A minibinder for the FAD-binding domain of human NADH-cytochrome b5 reductase-like protein

The target was the FR-type FAD-binding domain of the human NADH-cytochrome b5 reductase-like protein.

Target sequence: ETFVAFCIIAMDRLTKDTYRVRFALPGNSQLGLRPGQHLILRGIVDDLEIQRAYTPISPANAEGYFEVLIKCYQMGLMSRYVESWRVGDTAFWRGPFGDFFYK

The site spanned several strands, their neighboring loops, a short helix and an aromatic stretch at the domain's C-terminal end. It was met by a helical minibinder of 91 residues.

Starting binder sequence: SKLEKVKEEIMKEFKKTPFKSKEEAAAVMKKLALKLLEVSKEEGGDPEEYKLFKQILKDAGDDADFTLRRAMGIINIMFSEDEEFDAFFFN

Predicted structure:
Amino acid sequence: ETFVAFCIIAMDRLTKDTYRVRFALPGNSQLGLRPGQHLILRGIVDDLEIQRAYTPISPANAEGYFEVLIKCYQMGLMSRYVESWRVGDTAFWRGPFGDFFYK
Amino acid sequence: SKLEKVKEEIMKEFKKTPFKSKEEAAAVMKKLALKLLEVSKEEGGDPEEYKLFKQILKDAGDDADFTLRRAMGIINIMFSEDEEFDAFFFN
Repeated sequence: ETFVAFCIIAMDRLTKDTYRVRFALPGNSQLGLRPGQHLILRGIVDDLEIQRAYTPISPANAEGYFEVLIKCYQMGLMSRYVESWRVGDTAFWRGPFGDFFYK
Repeated sequence: SKLEKVKEEIMKEFKKTPFKSKEEAAAVMKKLALKLLEVSKEEGGDPEEYKLFKQILKDAGDDADFTLRRAMGIINIMFSEDEEFDAFFFN
């Protein structure tokens, strides 16, 4: 399993428990994710590893970034990890995954 | 519950991939995302969340690719703490 580190360049709280988080891509590169595919976020909280799927909501042709929506739940481990984030932190992702496509 | 039925319907559609076109996929998944939002609201969901996610879908306009990404993103986070649904993605 190969994880890639991406830097958080923006994080906006849209509701009491939903965030829009923007990650940097090298240069003006595009994520290359086909619609319907997802990425896996790796979180480590108190020495426990957790992995969760997120589907980026940014446009196909976005250059230099991708964005995800993340909903945080009270007492959720991934939620604790995400809510600790600040702009400038890095997070580890792997992918793409999913064969939910069209031909 | 109605929410559980929508979850099952979504998982069933995931098993039917690939769709014939991105327009078909976007239409199906947008319809399911909207149904999910309506049921969630009916079962006491946050009205601010409902408004936000409806706007996120509306902002994709008629672009099938963008619509599909946004519909899938909403579905994914609405079930992000559901172990059965999450395991489906790790298949």

The binder's fourth helix ran past target Pro35, Thr55 and Leu69, while the loop after its first helix lay against target Phe100 to Tyr102. Each mutant was compared with the parent sequence, meaning the best design up to that point. All structures and binding outcomes here were computer predictions, not measurements.

1. Binder Ser80, a loop residue that grazed target Arg52, Lys71 and Tyr73, was changed to Asp. The mutant was predicted to bind about as well as the parent sequence, and the swap was not kept. Asp80 formed a salt bridge with target Arg52 and rested against Tyr73. The cost of stripping water from a carboxylate may have offset the new charge pairing.

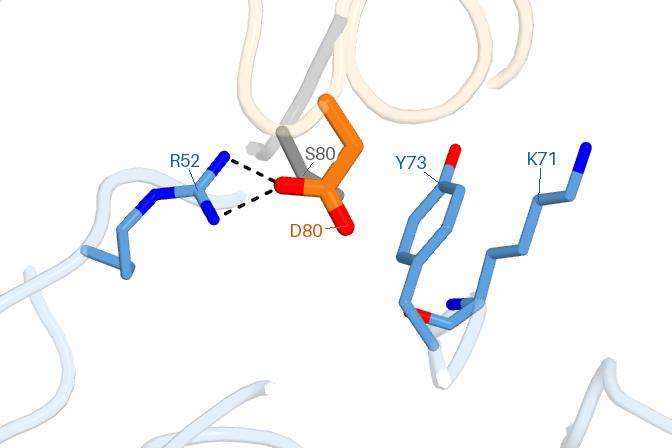
Binder Ser80 to Asp beside target Arg52, Lys71 and Tyr73, with the old side chain gray, the new one orange and target residues blue. Only one of the repeated predictions is pictured each time, with dashes for its possible hydrogen bonds; only those that persist from model to model count as bonds in the text.

2. Binder Ser21, in a loop that brushed target Tyr102, was changed to Tyr. In the model, this left the binder no more or less sticky, so the parent sequence stood. The new ring only skimmed target Phe101 and apparently buried little surface.

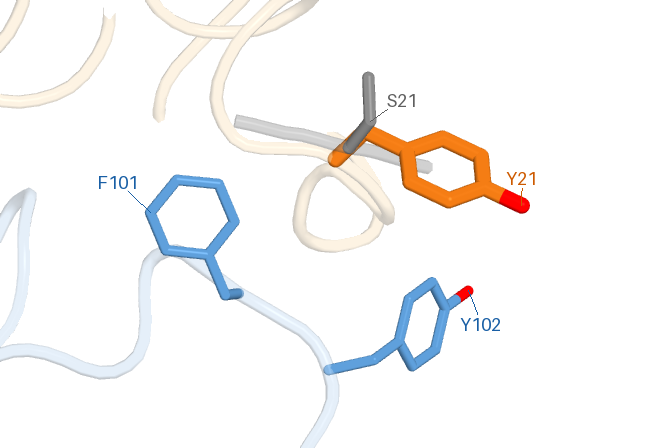
Binder Ser21 to Tyr, with target Phe101 and Tyr102.

3. The same binder Ser21, at the fringe of target Tyr102, was next changed to Thr. This mutant roughly matched the parent sequence in predicted binding and was set aside. Thr21 also made only glancing contact with target Phe101, which suggested that its added methyl group had little to fill.

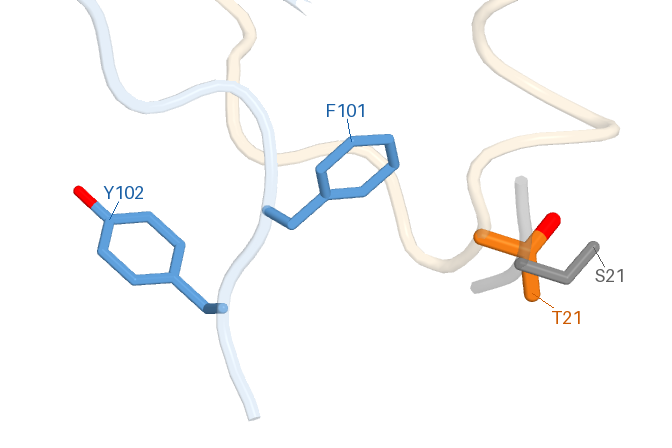
Binder Ser21 to Thr, with target Phe101 and Tyr102.

4. Binder Arg69 in the fourth helix was changed to Leu. The arginine had hydrogen-bonded to the backbone of target Leu33 and lain against Pro35 and Ala60. The complex was expected to form less readily, so Arg69 stayed. Leu69 still touched target Pro35 and Ala60 but could not make the hydrogen bond. Its shorter, branched side chain probably offered too little extra packing to compensate.

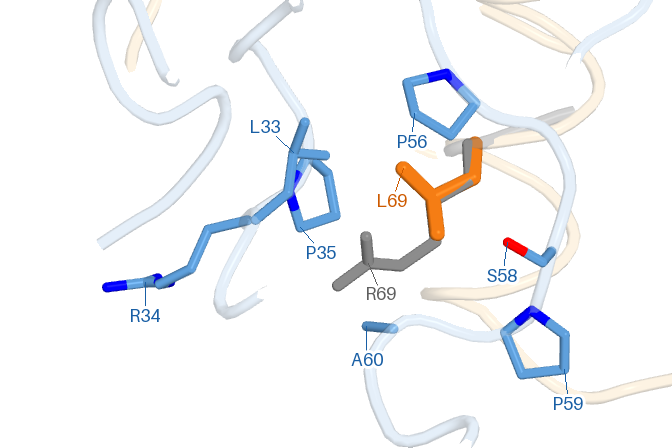
Binder Arg69 to Leu, with target residues including Leu33, Pro35 and Ala60.

5. Binder Asn76, a fourth-helix residue hydrogen-bonded to the backbone of target Ala53, was changed to Gln. Predicted affinity rose, and this mutant became the parent sequence. Gln76 lay against target Tyr54 and hydrogen-bonded to both the backbone and the side chain of Thr55. The extra methylene likely carried the same amide group to better-placed partners.

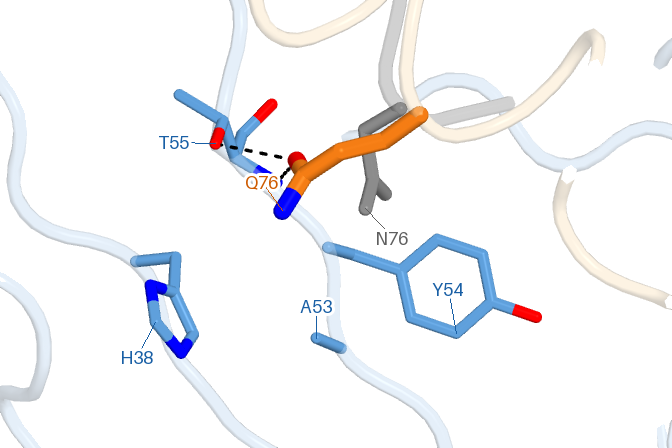
Binder Asn76 to Gln, with target His38, Ala53, Tyr54 and Thr55.

6. Binder Arg69, which now touched target Leu33 and Ala60 and still bonded to the Leu33 backbone, was changed to Met. Computed binding stayed about level, and Arg69 was retained. Met69 gave up the hydrogen bond but settled against target Leu33, Pro35, Pro56 and Ala60. Unlike leucine, this flexible, unbranched chain seemed able to repay the loss through nonpolar contact.

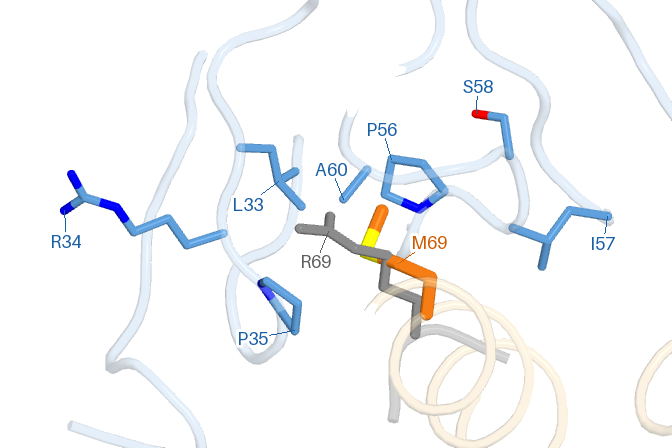
Binder Arg69 to Met, with target residues including Leu33, Pro35, Pro56 and Ala60.

7. Binder Ser21, now in faint contact with target Phe101, was changed to Trp. The mutant was predicted to bind more avidly than the parent sequence and replaced it. Trp21 merely brushed target Tyr102, and the contacts did not explain the gain.

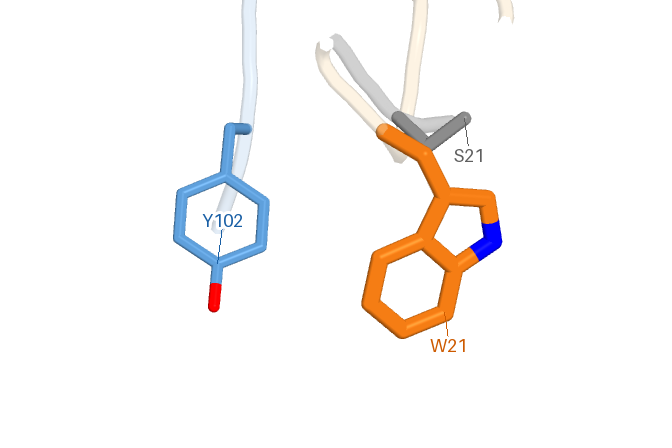
Binder Ser21 to Trp, with target Tyr102.

8. Two binder swaps came together, Ile77 to Glu and Glu81 to Met. Ile77, in the fourth helix, had rested against target Tyr54, Leu69 and Lys71, and the loop residue Glu81 against target Tyr73. The pair left the modelled binder about as sticky as before, and neither was kept. Glu77 formed a salt bridge with target Arg52 and a hydrogen bond to the Lys71 backbone, while binder Met81 touched target Tyr73 and Gly76. Partly burying a charge may have cancelled the benefit, though the two swaps could not be judged separately.

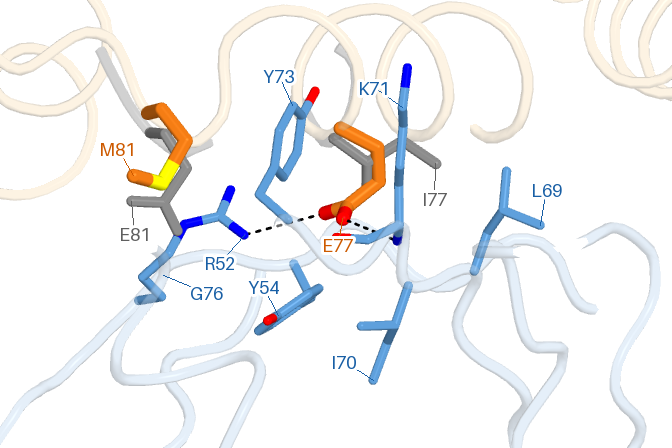
Binder Ile77 to Glu and Glu81 to Met, with target residues including Arg52, Tyr54, Lys71 and Tyr73.

9. Binder Lys22 to Val was combined with Ile77 to Ala. Lys22, in the second helix, had touched target Pro35, while Ile77 had lain against target Tyr54, Leu69 and Lys71. This mutant was predicted to outbind the parent sequence slightly, and both swaps were carried forward. Val22 contacted target Pro35 and Phe101, Ala77 scarcely reached the target, and binder Phe53 gained contact with target Leu69. Valine may have suited its nonpolar neighbors, or alanine may have eased crowding; this mutant alone could not say which.

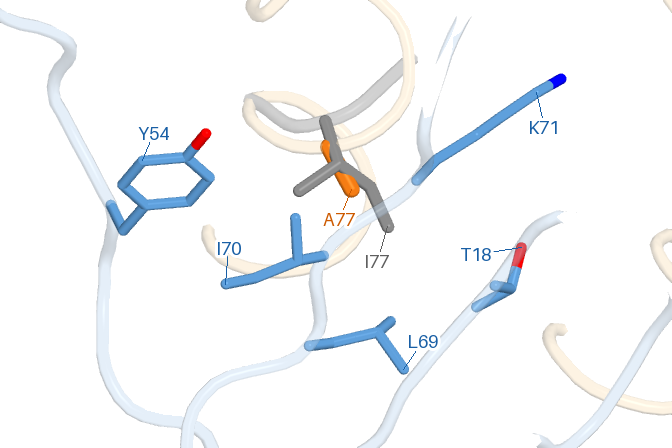
Binder Ile77 to Ala, with target Thr18, Tyr54, Leu69, Ile70 and Lys71.

10. Binder Ile56 to Val was paired with Met78 to Trp. Ile56, in the third helix, had touched target Leu69, and the backbone of Met78 had hydrogen-bonded to target Tyr73. The complex was expected to form about as readily, so the parent sequence stood. Val56 had no stable contact with the target, whereas Trp78 kept the backbone bond and leaned on target Lys71. A small loss and a small gain may have balanced.

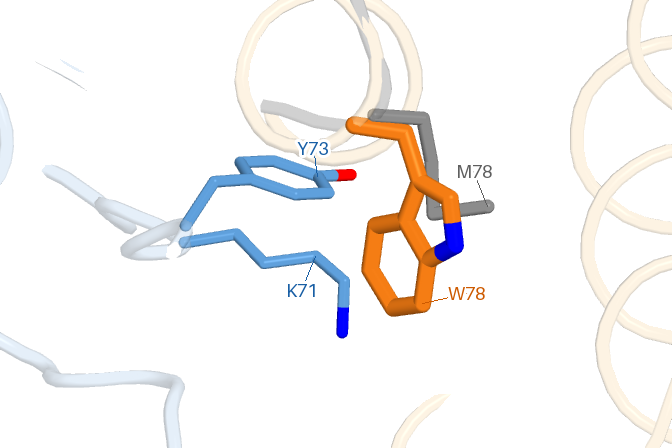
Binder Met78 to Trp, with target Lys71 and Tyr73.

11. Binder Arg69 to Ile came with Ala77 to Tyr. Arg69 had bonded to the target Leu33 backbone and touched Ala60, while Ala77 had grazed target Leu69, Lys71 and Tyr73. Predicted affinity fell sharply, and both swaps were dropped. Ile69 lost the hydrogen bond and met target Pro35 and Ile57. Tyr77 hydrogen-bonded to target Thr18 and pressed against Leu69, Ile70 and Lys71. Branching at binder position 69, a bulky ring at 77, or both could have disturbed how the helix sat, but neither swap was tested alone.

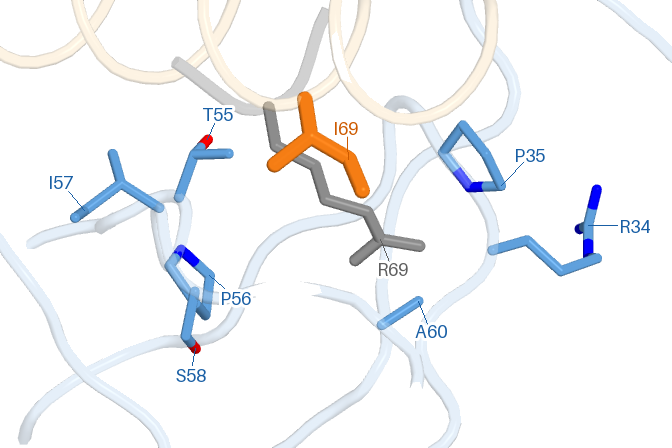
Binder Arg69 to Ile, with target residues including Pro35, Ile57 and Ala60.

12. Binder Asp86 in the fifth helix, which touched target Arg52 and hydrogen-bonded to the Ala53 backbone, was changed to Asn. Computed binding stayed roughly level, and Asp86 remained. Asn86 preserved those interactions, suggesting that size and polarity mattered more here than negative charge.

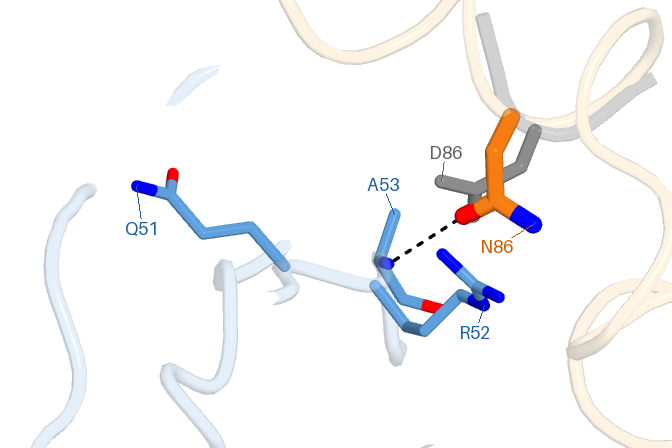
Binder Asp86 to Asn, with target Gln51, Arg52 and Ala53.

13. Binder Arg69 to Met recurred in the newer parent sequence, where the arginine bonded to the target Leu33 backbone and touched Ala60. The mutant was predicted to bind much as its parent did and was not adopted. Met69 lay against target Pro35, Pro56 and Ala60, again consistent with an unbranched chain trading a hydrogen bond for packing.

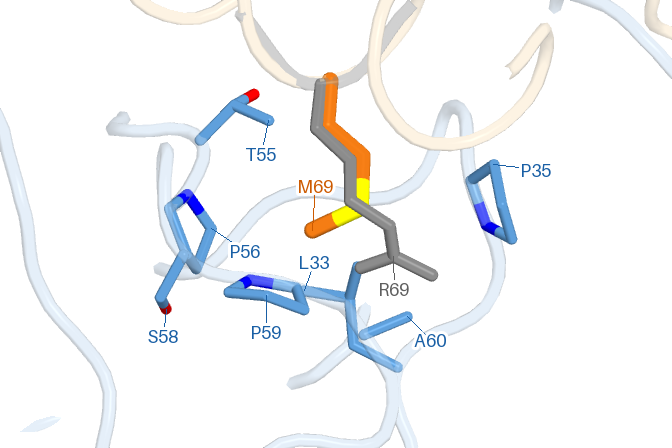
Binder Arg69 to Met, with nearby target residues including Leu33, Pro35, Pro56 and Ala60.

14. Binder Lys20, a loop residue just within reach of target Phe101 and Tyr102, was changed to Tyr. The swap made no clear difference to predicted stickiness and was not kept. Tyr20 rested against target Tyr102, but a contact between two loops at the rim may have been too mobile to add much.

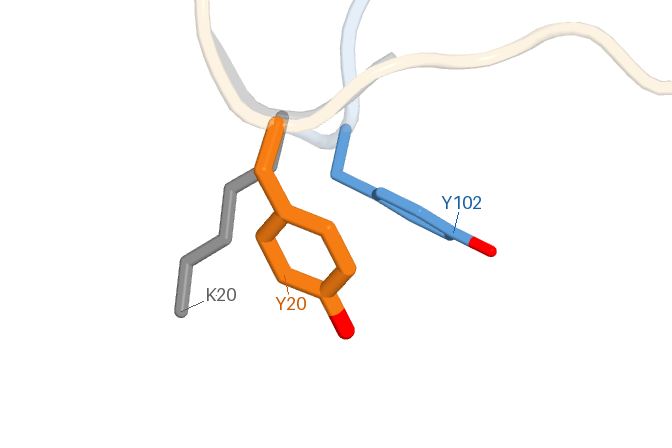
Binder Lys20 to Tyr, with target Tyr102.

15. Binder Val22, which contacted target Pro35 and Phe101, was changed back to Lys. This mutant about matched the parent sequence in computed binding, so Val22 stayed. Lys22 only brushed target Pro35, implying that the valine contacts were dispensable. That pointed tentatively to Ala77 as the useful swap in mutant 9, although so slight a gain was hard to apportion.

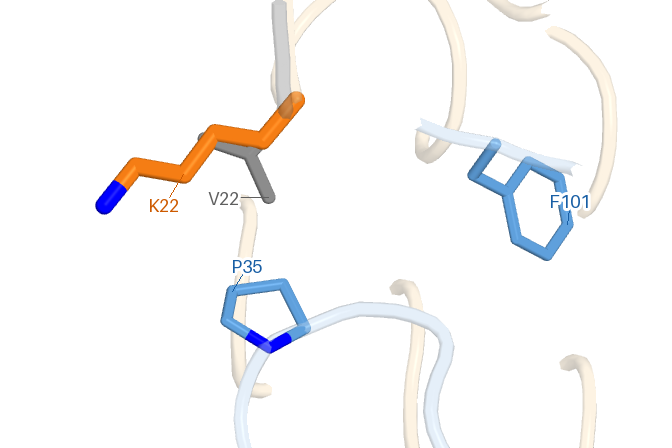
Binder Val22 to Lys, with target Pro35 and Phe101.

16. Binder Phe19 to Gly was combined with Lys20 to Leu. Phe19 had lain against target Phe101 and shared a backbone hydrogen bond with Phe100, while Lys20 had skimmed target Phe101 and Tyr102. Predicted binding held about level, and the parent sequence stood. Both new residues made only faint contact, but binder Thr17, Pro18 and Trp21 now met target Phe101, Asp99 and Tyr102, respectively. The loop seemed to compensate by rearranging.

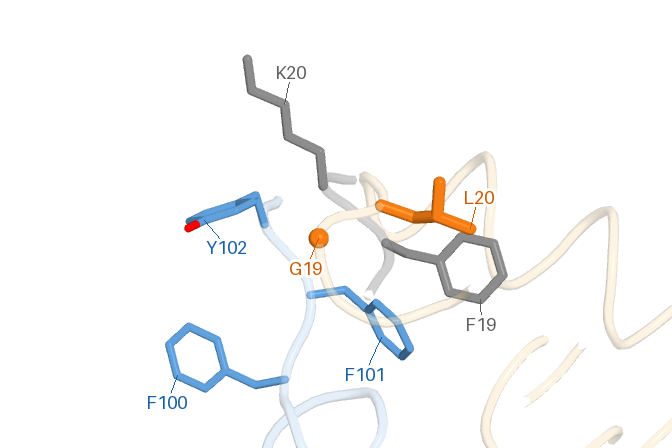
Binder Phe19 to Gly and Lys20 to Leu, with target Phe100, Phe101 and Tyr102.

The best design overall was mutant 9, which carried Ser21 to Trp, Lys22 to Val, Asn76 to Gln and Ile77 to Ala. It was predicted to bind far better than the starting binder, and its interface was modelled with confidence.

Final binder sequence: SKLEKVKEEIMKEFKKTPFKWVEEAAAVMKKLALKLLEVSKEEGGDPEEYKLFKQILKDAGDDADFTLRRAMGIIQAMFSEDEEFDAFFFN

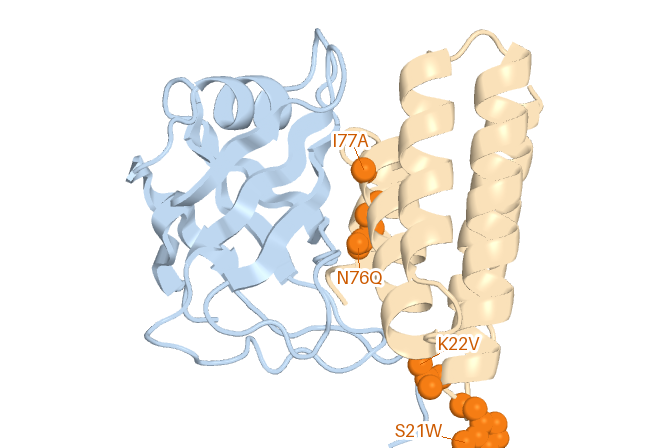
The whole final complex, with the target pale blue, the binder pale orange and the side chains that differ from the start as orange spheres.

The predictions favored an interface built around the binder's fourth helix. At position 76 they preferred Gln to Asn, probably because the longer amide reached target Thr55. At position 69 they favored a long, unbranched side chain, either Arg bonding to the target Leu33 backbone or Met lying against target Pro35 and Pro56. A small Ala sufficed at position 77. At the rim, Trp was favored at binder position 21 for reasons that stayed unclear, whereas positions 19, 20 and 22 tolerated the swaps tried.

Around this core, binder Leu52 and Phe53 covered target Leu14, Thr18 and Leu69, and binder Glu49 paired with target Lys71. Binder Phe66, Met72, Phe89 and Phe90 added nonpolar contact, though none of these surrounding positions was varied. The predictions argued against Leu at binder position 69, and strongly against Ile69 combined with Tyr77. They showed no clear reward for mutants that added salt bridges to target Arg52.